# Mutations in a minibinder against GrdX

The target was the GrdX protein from Bacillota.

Target sequence: MLPVFFGSQGPNPGEGCGRAKGSDPGVEFLAVTNNPAVKEKYPHLNLVRVEGGVEEVFRRARDLVHQGYRLLTHPLASSLKPGRIPFKTVVLTAAPEQAVDLESLELMAAAAEALAKTRPAWALTIPDQVAADYALVDLSIFESALESLRDAP

Starting binder sequence: SDEEAAERSLKELREYLSDEELEEGLRIALEYEGNMEKSVKATAKYLREMLKKLEEAGFSEDEAEIIVIRAIAFMIIVKRIMRKKRRAQ

All structures were predicted, and binding outcomes were computed from their interfaces rather than measured.

## 1. Positions 69 and 77

The first mutant changed isoleucine 69 to methionine and isoleucine 77 to phenylalanine, both in the binder's helix 4. Ile69 had rested against target Tyr134 and Val137, and Ile77 against target Leu136.

The predicted effect was strongly negative, so the starting design remained the incumbent, the best so far. The mutant could not be reliably placed on GrdX. This hydrophobic patch may fit compact, branched side chains better than longer ones, although neither mutation was tested alone.

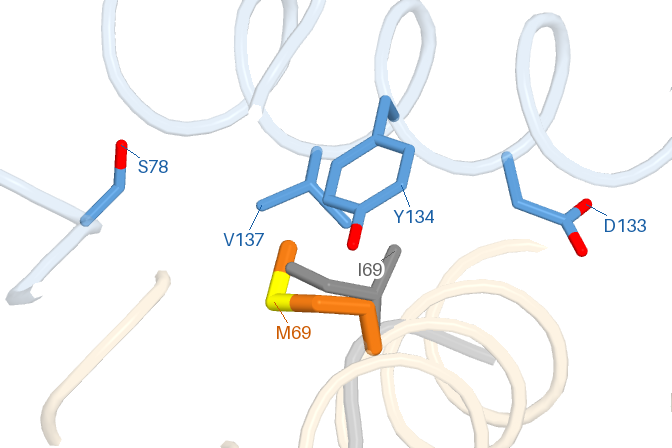
Isoleucine 69 (old side chain, gray) to methionine (new, orange), with target Asp133, Tyr134 and Val137 (blue). In every panel, a dashed line is a polar contact in that particular model; the description keeps to bonds found in a majority of the models.

## 2. Position 66

Isoleucine 66, which lay against target Val130 from helix 4, was changed to lysine.

Predicted binding was essentially unchanged, and the mutation was not kept. The binder shifted, but Lys66 still touched Val130, probably because lysine's hydrocarbon stem can stand in for a nonpolar side chain.

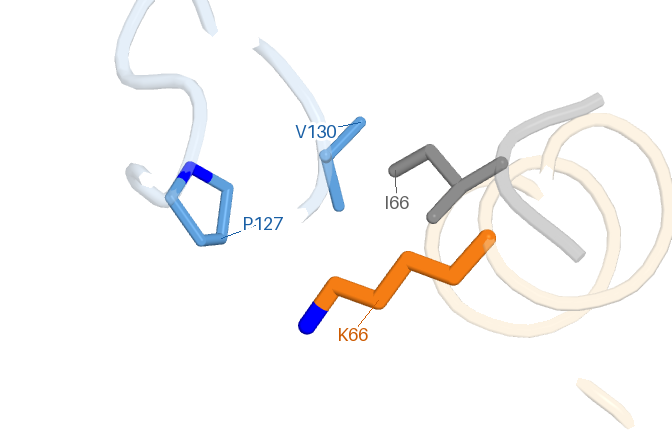
Isoleucine 66 to lysine, with target Pro127 and Val130.

## 3. Positions 36, 62, 76 and 77

Methionine 36 to arginine in helix 2 was combined with aspartate 62 to valine and isoleucines 76 and 77 to tyrosine in helix 4. Met36 had touched target Ser144 and Ala145, and the isoleucines together had covered target Leu136, Val137 and Ser140. Asp62 had no lasting contact.

By the model, this mutant was far less likely to bind, and it was discarded. No dependable complex emerged. Burying a charge or crowding helix 4 with tyrosines could each have been responsible.

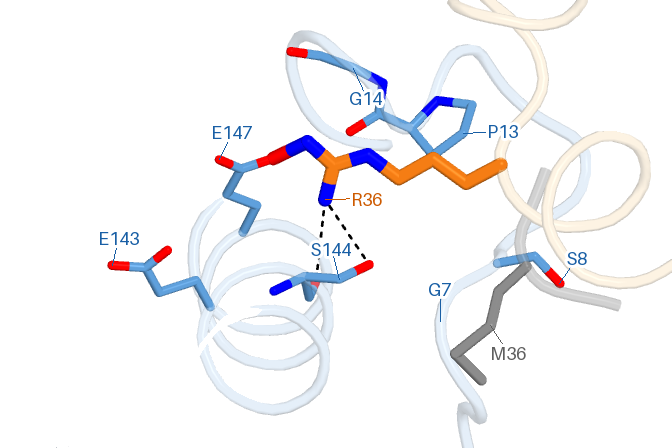
Methionine 36 to arginine, with target Glu143, Ser144 and Glu147.

## 4. Position 37

Glutamate 37, a helix 2 residue without a regular target partner, was changed to arginine.

This mutant was predicted to bind more tightly and became the incumbent. The binder repositioned, with Arg37 against target Ser144. Binder Tyr32 gained a hydrogen bond to the backbone of target Ser78, and binder Met36 reached target Ile141. A positive charge plausibly suited the neighborhood of target Glu147 better than a negative one.

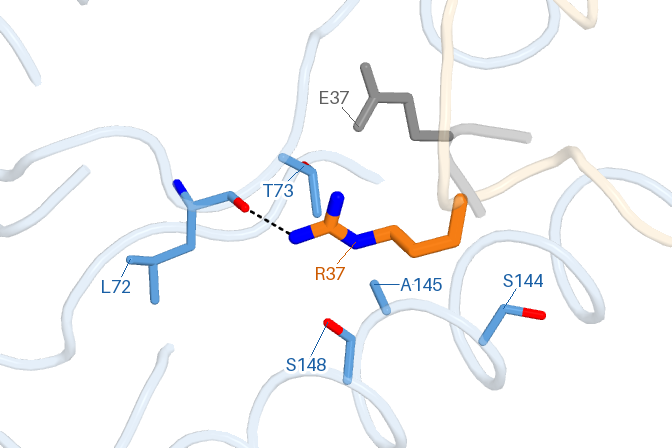
Glutamate 37 to arginine, with the old binder laid onto the new pose beside target Ser144, Ala145 and Ser148.

## 5. Positions 37, 40, 43 and 48

Arginine 37 to proline accompanied three helix 3 mutations: valine 40 to proline, threonine 43 to arginine and arginine 48 to alanine. Arg37 had touched target Ser144, and Val40 target His74. Thr43 and the Val40 backbone had hydrogen-bonded to target Ser79, while Arg48 had no stable partner.

The combination was expected to hurt greatly and was dropped. The binder moved, and none of the new residues held a contact. Proline lacks the amide hydrogen that helices use for backbone bonding, so local distortion may have compounded the loss of Arg37.

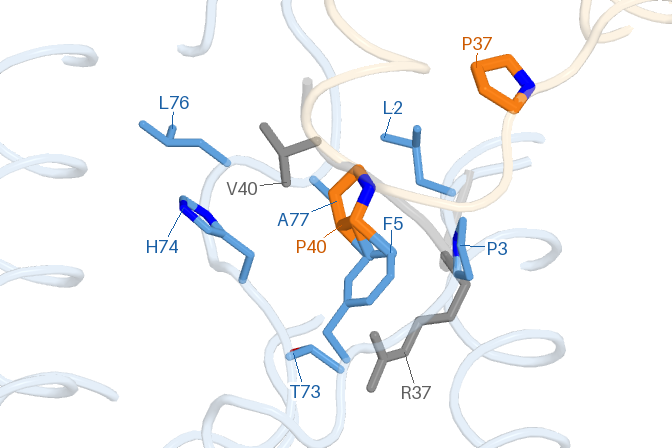
Valine 40 and arginine 37 to proline, with target Thr73, His74 and Ala77.

## 6. Positions 33, 43, 76 and 80

The mutations were glutamate 33 to lysine, threonine 43 to tyrosine, isoleucine 76 to valine and arginine 80 to lysine. Glu33 in helix 2 had grazed target Ser140, Thr43 had bonded to target Ser79, and Ile76 had covered target Leu136, Val137 and Ser140. Arg80 in helix 4 had sat near the like charge of target Lys41.

The mutant was predicted to bind more weakly, and the incumbent stood. In a shifted complex, Tyr43 leaned on target Ser78 in place of the hydrogen bond, Val76 no longer reached Val137, and Lys80 remained near Lys41. Thinner packing and lost hydrogen bonding may both have contributed.

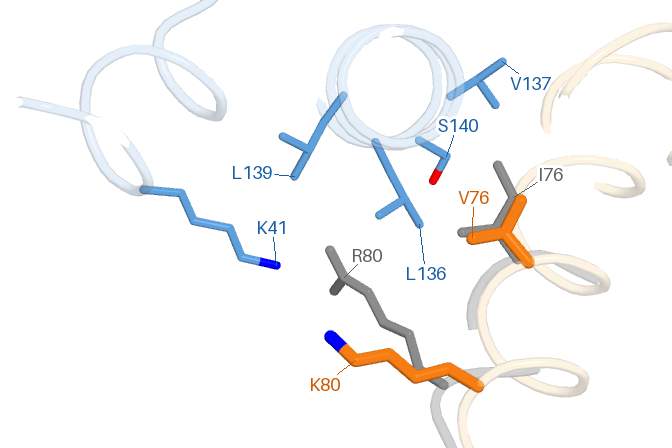
Isoleucine 76 to valine and arginine 80 to lysine, with target Lys41, Leu136, Val137 and Ser140.

## 7. Positions 33 and 37

Glutamate 33 to serine was paired with arginine 37 to tyrosine. Glu33 had only brushed target Ser140, whereas Arg37 had lain against target Ser144.

A large negative effect was predicted, and neither mutation was retained. With no trustworthy placement, contacts could not explain the result, but removing the previously favorable arginine was a likely cause.

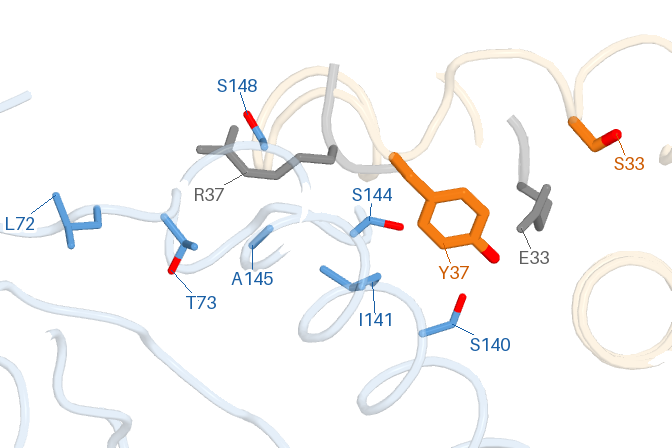
Arginine 37 to tyrosine and glutamate 33 to serine, laid onto the earlier pose beside target Ser140, Ile141 and Ser144.

## 8. Positions 8, 40, 44 and 65

This mutant changed arginine 8 to glutamine, valine 40 to serine, alanine 44 to glutamate and glutamate 65 to tyrosine. Arg8 in helix 1 had skimmed target Gln129, and the Val40 and Ala44 backbones had bonded to target Ser79. Glu65 in helix 4 had formed a salt bridge with target Arg84.

Together the mutations were expected to help, and all were carried forward. Tyr65 lay against target Leu80 and Arg84, Ser40 touched target Ala77, and the backbone bonds persisted. Gln8 had no steady partner. Aromatic packing may have compensated for the salt bridge, but no single mutation could be credited.

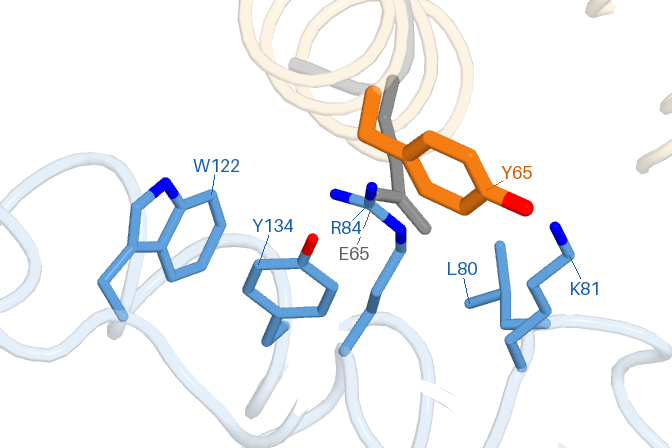
Glutamate 65 to tyrosine, with target Leu80, Lys81 and Arg84.

## 9. Positions 37, 61, 69 and 77

Arginine 37 to leucine and glutamate 61 to tryptophan joined isoleucine 69 to methionine and isoleucine 77 to phenylalanine. Arg37 had formed a salt bridge with target Glu147, as had Glu61 in helix 4 with target Lys81 and Arg84. The isoleucines had lined the target helix between Asp133 and Val137.

Much weaker binding was predicted, leaving the incumbent in place. The model found no convincing arrangement. The helix 4 pair had already fared poorly in the first mutant, and removing complementary charges probably added to the cost.

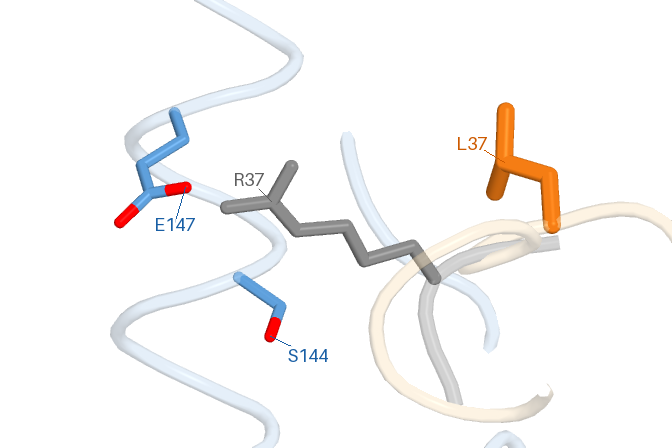
Arginine 37 to leucine, laid onto the earlier pose beside target Ser144 and Glu147.

## 10. Position 36

Methionine 36, by then nestled against target Ser140 and Ile141, was changed to proline.

This mutation alone made binding far less likely, by the model, and was rejected. Pro36 only grazed target Leu72, Thr73 and His74, while binder Arg37 switched from target Glu147 to Glu103. Proline presumably both removed hydrophobic packing and disturbed helix 2.

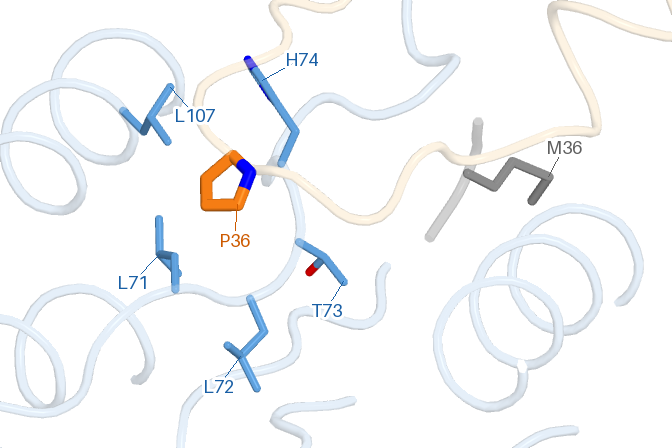
Methionine 36 to proline, with the old binder laid onto the new pose beside target Leu72, Thr73 and His74.

## 11. Positions 5 and 47

Alanine 5 to arginine in helix 1 was combined with leucine 47 to glutamate in helix 3. Ala5 had made no persistent contact, and Leu47 had rested on target Ser79 and Leu80.

The predicted effect was positive, making this the incumbent. Arg5 formed a salt bridge with target Asp133 and a hydrogen bond to the backbone of target Ala132. Glu47 still touched Leu80 and now bonded to its backbone. These gains apparently outweighed the hydrogen bonds lost by binder Tyr32 and Ser40, though each mutation's share was unknown.

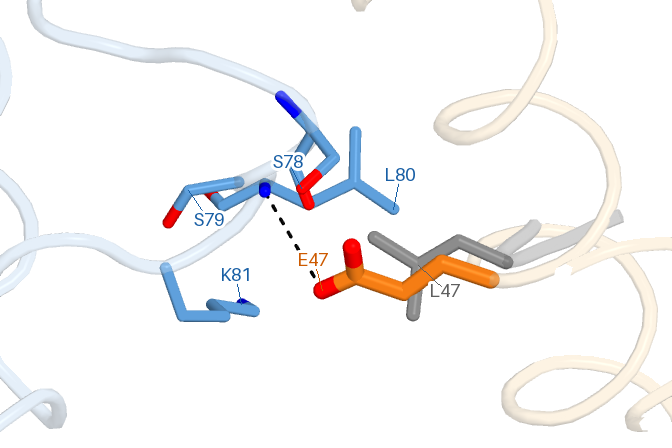
Leucine 47 to glutamate, with the old binder laid onto the new pose beside target Ser79, Leu80 and Lys81.

## 12. Positions 44 and 73

Glutamate 44 was changed to glutamine and alanine 73 to methionine. Glu44 had touched target Leu80, and Ala73 in helix 4 had sat against target Asp133.

The pair was expected to hurt severely and was set aside. No reliable complex was obtained. Methionine may have been too large for the space alanine occupied, although the lost charge at position 44 could also have mattered.

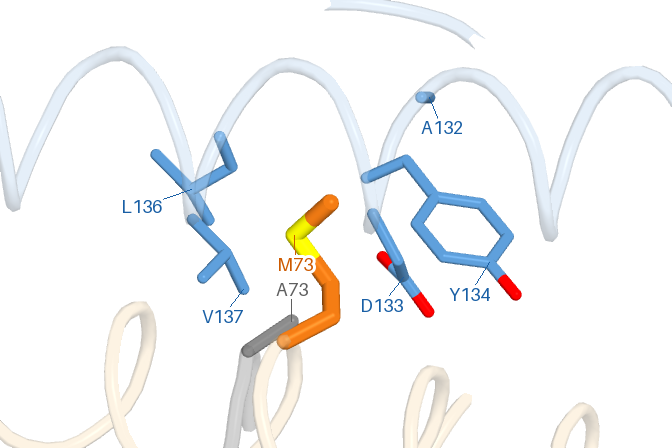
Alanine 73 to methionine, laid onto the earlier pose beside target Asp133, Leu136 and Val137.

## 13. Positions 7, 47, 70 and 80

This mutant changed glutamate 7 to alanine, glutamate 47 to leucine, and arginines 70 and 80 to glutamine. Glu7 in helix 1 had lacked a partner, and Glu47 had bonded to the backbone of target Leu80. In helix 4, Arg70 had touched target Val130 and paired with Asp133, while Arg80 had remained near target Lys41.

It was predicted to bind much more weakly and was not adopted. The binder shifted, Leu47 kept only the packing, and Gln70 scarcely reached Asp133. Any relief from repulsion at position 80 seemed too small to offset the lost polar interactions.

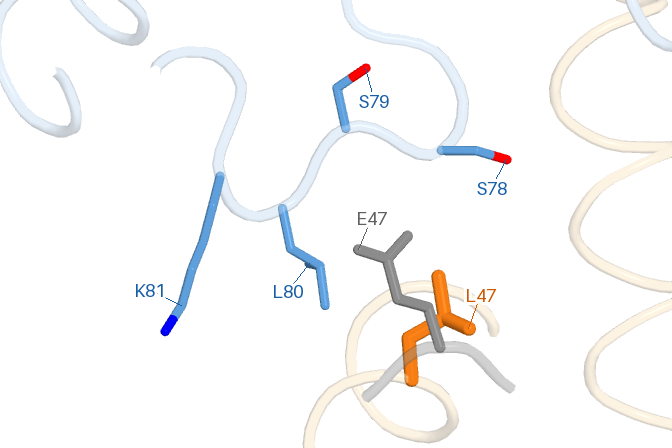
Glutamate 47 to leucine, with target Ser79, Leu80 and Lys81.

## 14. Positions 6, 14, 51 and 62

The mutations were alanine 6 to tyrosine, arginine 14 to alanine, leucine 51 to phenylalanine and aspartate 62 to glutamate. Ala6 and Arg14 in helix 1 had no lasting contacts, and Leu51 in helix 3 had brushed target Leu80. Asp62 had paired with target Arg84 and touched Trp122.

The predicted effect was sharply negative, so the incumbent held. In the altered complex, Glu62 retained Trp122 but not the salt bridge, Phe51 had no steady contact, and binder Arg37 lost target Glu147. Disrupted charge pairing was a plausible cause, as was a change within the binder's own fold.

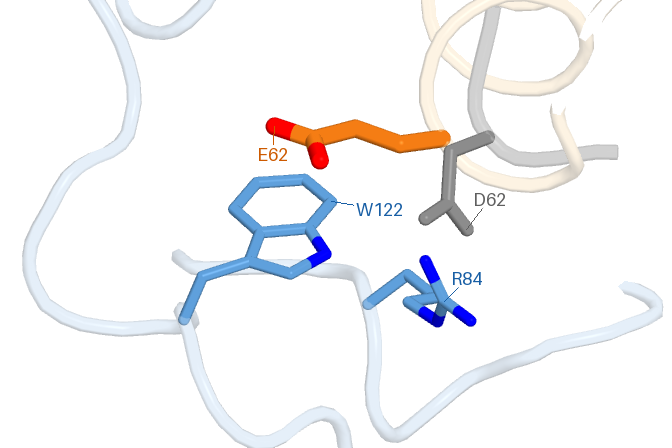
Aspartate 62 to glutamate, with target Arg84 and Trp122.

## 15. Positions 32, 36, 40 and 65

Tyrosine 32 to tryptophan and methionine 36 to leucine, in helix 2, accompanied serine 40 to proline and tyrosine 65 to glutamate. Tyr32 had grazed target Ser78, Met36 had covered target Ser140 and Ile141, and Ser40 had touched target Ala77 and Ser78. Tyr65 had lain against target Lys81, Arg84 and Tyr134.

By the model, this mutant was more likely to bind, and it became the incumbent. Trp32 settled on target Val137 and Ile141, while Leu36 added packing and a backbone hydrogen bond with target Ser144. Glu65 regained the Arg84 salt bridge and bonded to the Lys81 backbone. Pro40 hardly touched Ala77 but was tolerated here. Broader hydrophobic coverage and restored charge pairing may have shared the credit.

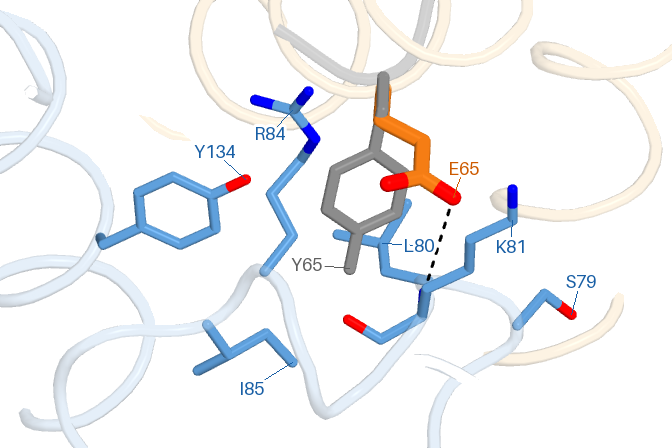
Tyrosine 65 to glutamate, with target Leu80, Lys81 and Arg84.

## What the predictions favored

The fifteenth mutant was the best overall and was predicted, in a confidently modelled complex, to bind far more tightly than the starting design. It carried Arg5, Gln8, Trp32, Leu36, Arg37, Pro40, Glu44 and Glu47, with position 65 back to glutamate.

Final binder sequence: SDEERAEQSLKELREYLSDEELEEGLRIALEWEGNLRKSPKATEKYEREMLKKLEEAGFSEDEAEIIVIRAIAFMIIVKRIMRKKRRAQ

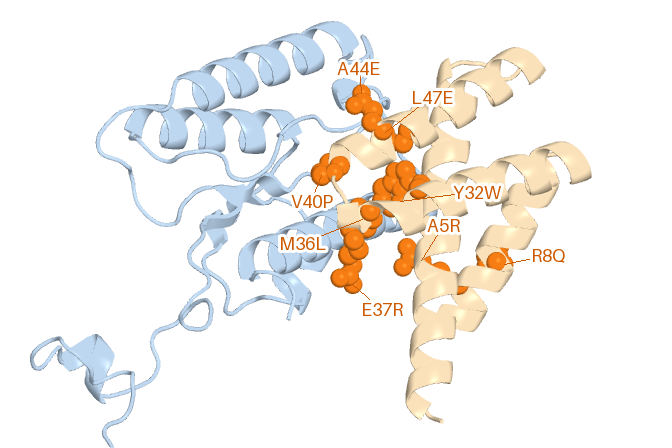
The final complex, with the target pale blue, the binder pale orange and side chains that differ from the start as orange spheres.

The predictions favored a close hydrophobic fit along the target helix bearing Leu136, Val137 and Ile141. The binder supplied isoleucines 69, 72, 76 and 77, a small Ala73, and nonpolar bulk at positions 32 and 36. Complementary charges surrounded this patch: binder Arg5 and Arg70 met target Asp133, binder Arg37 met target Glu147, and acidic binder residues 61, 62 and 65 faced target Lys81 and Arg84. The target loop around Ser78 and Ser79 formed hydrogen bonds with binder Glu47 and the backbone of binder Glu44. Only arginine at position 37 had its predicted benefit isolated.

The predictions argued against proline at position 36 and, from combined mutations only, against larger residues at 69, 73, 76 and 77 or the removal of Arg37 or Arg70.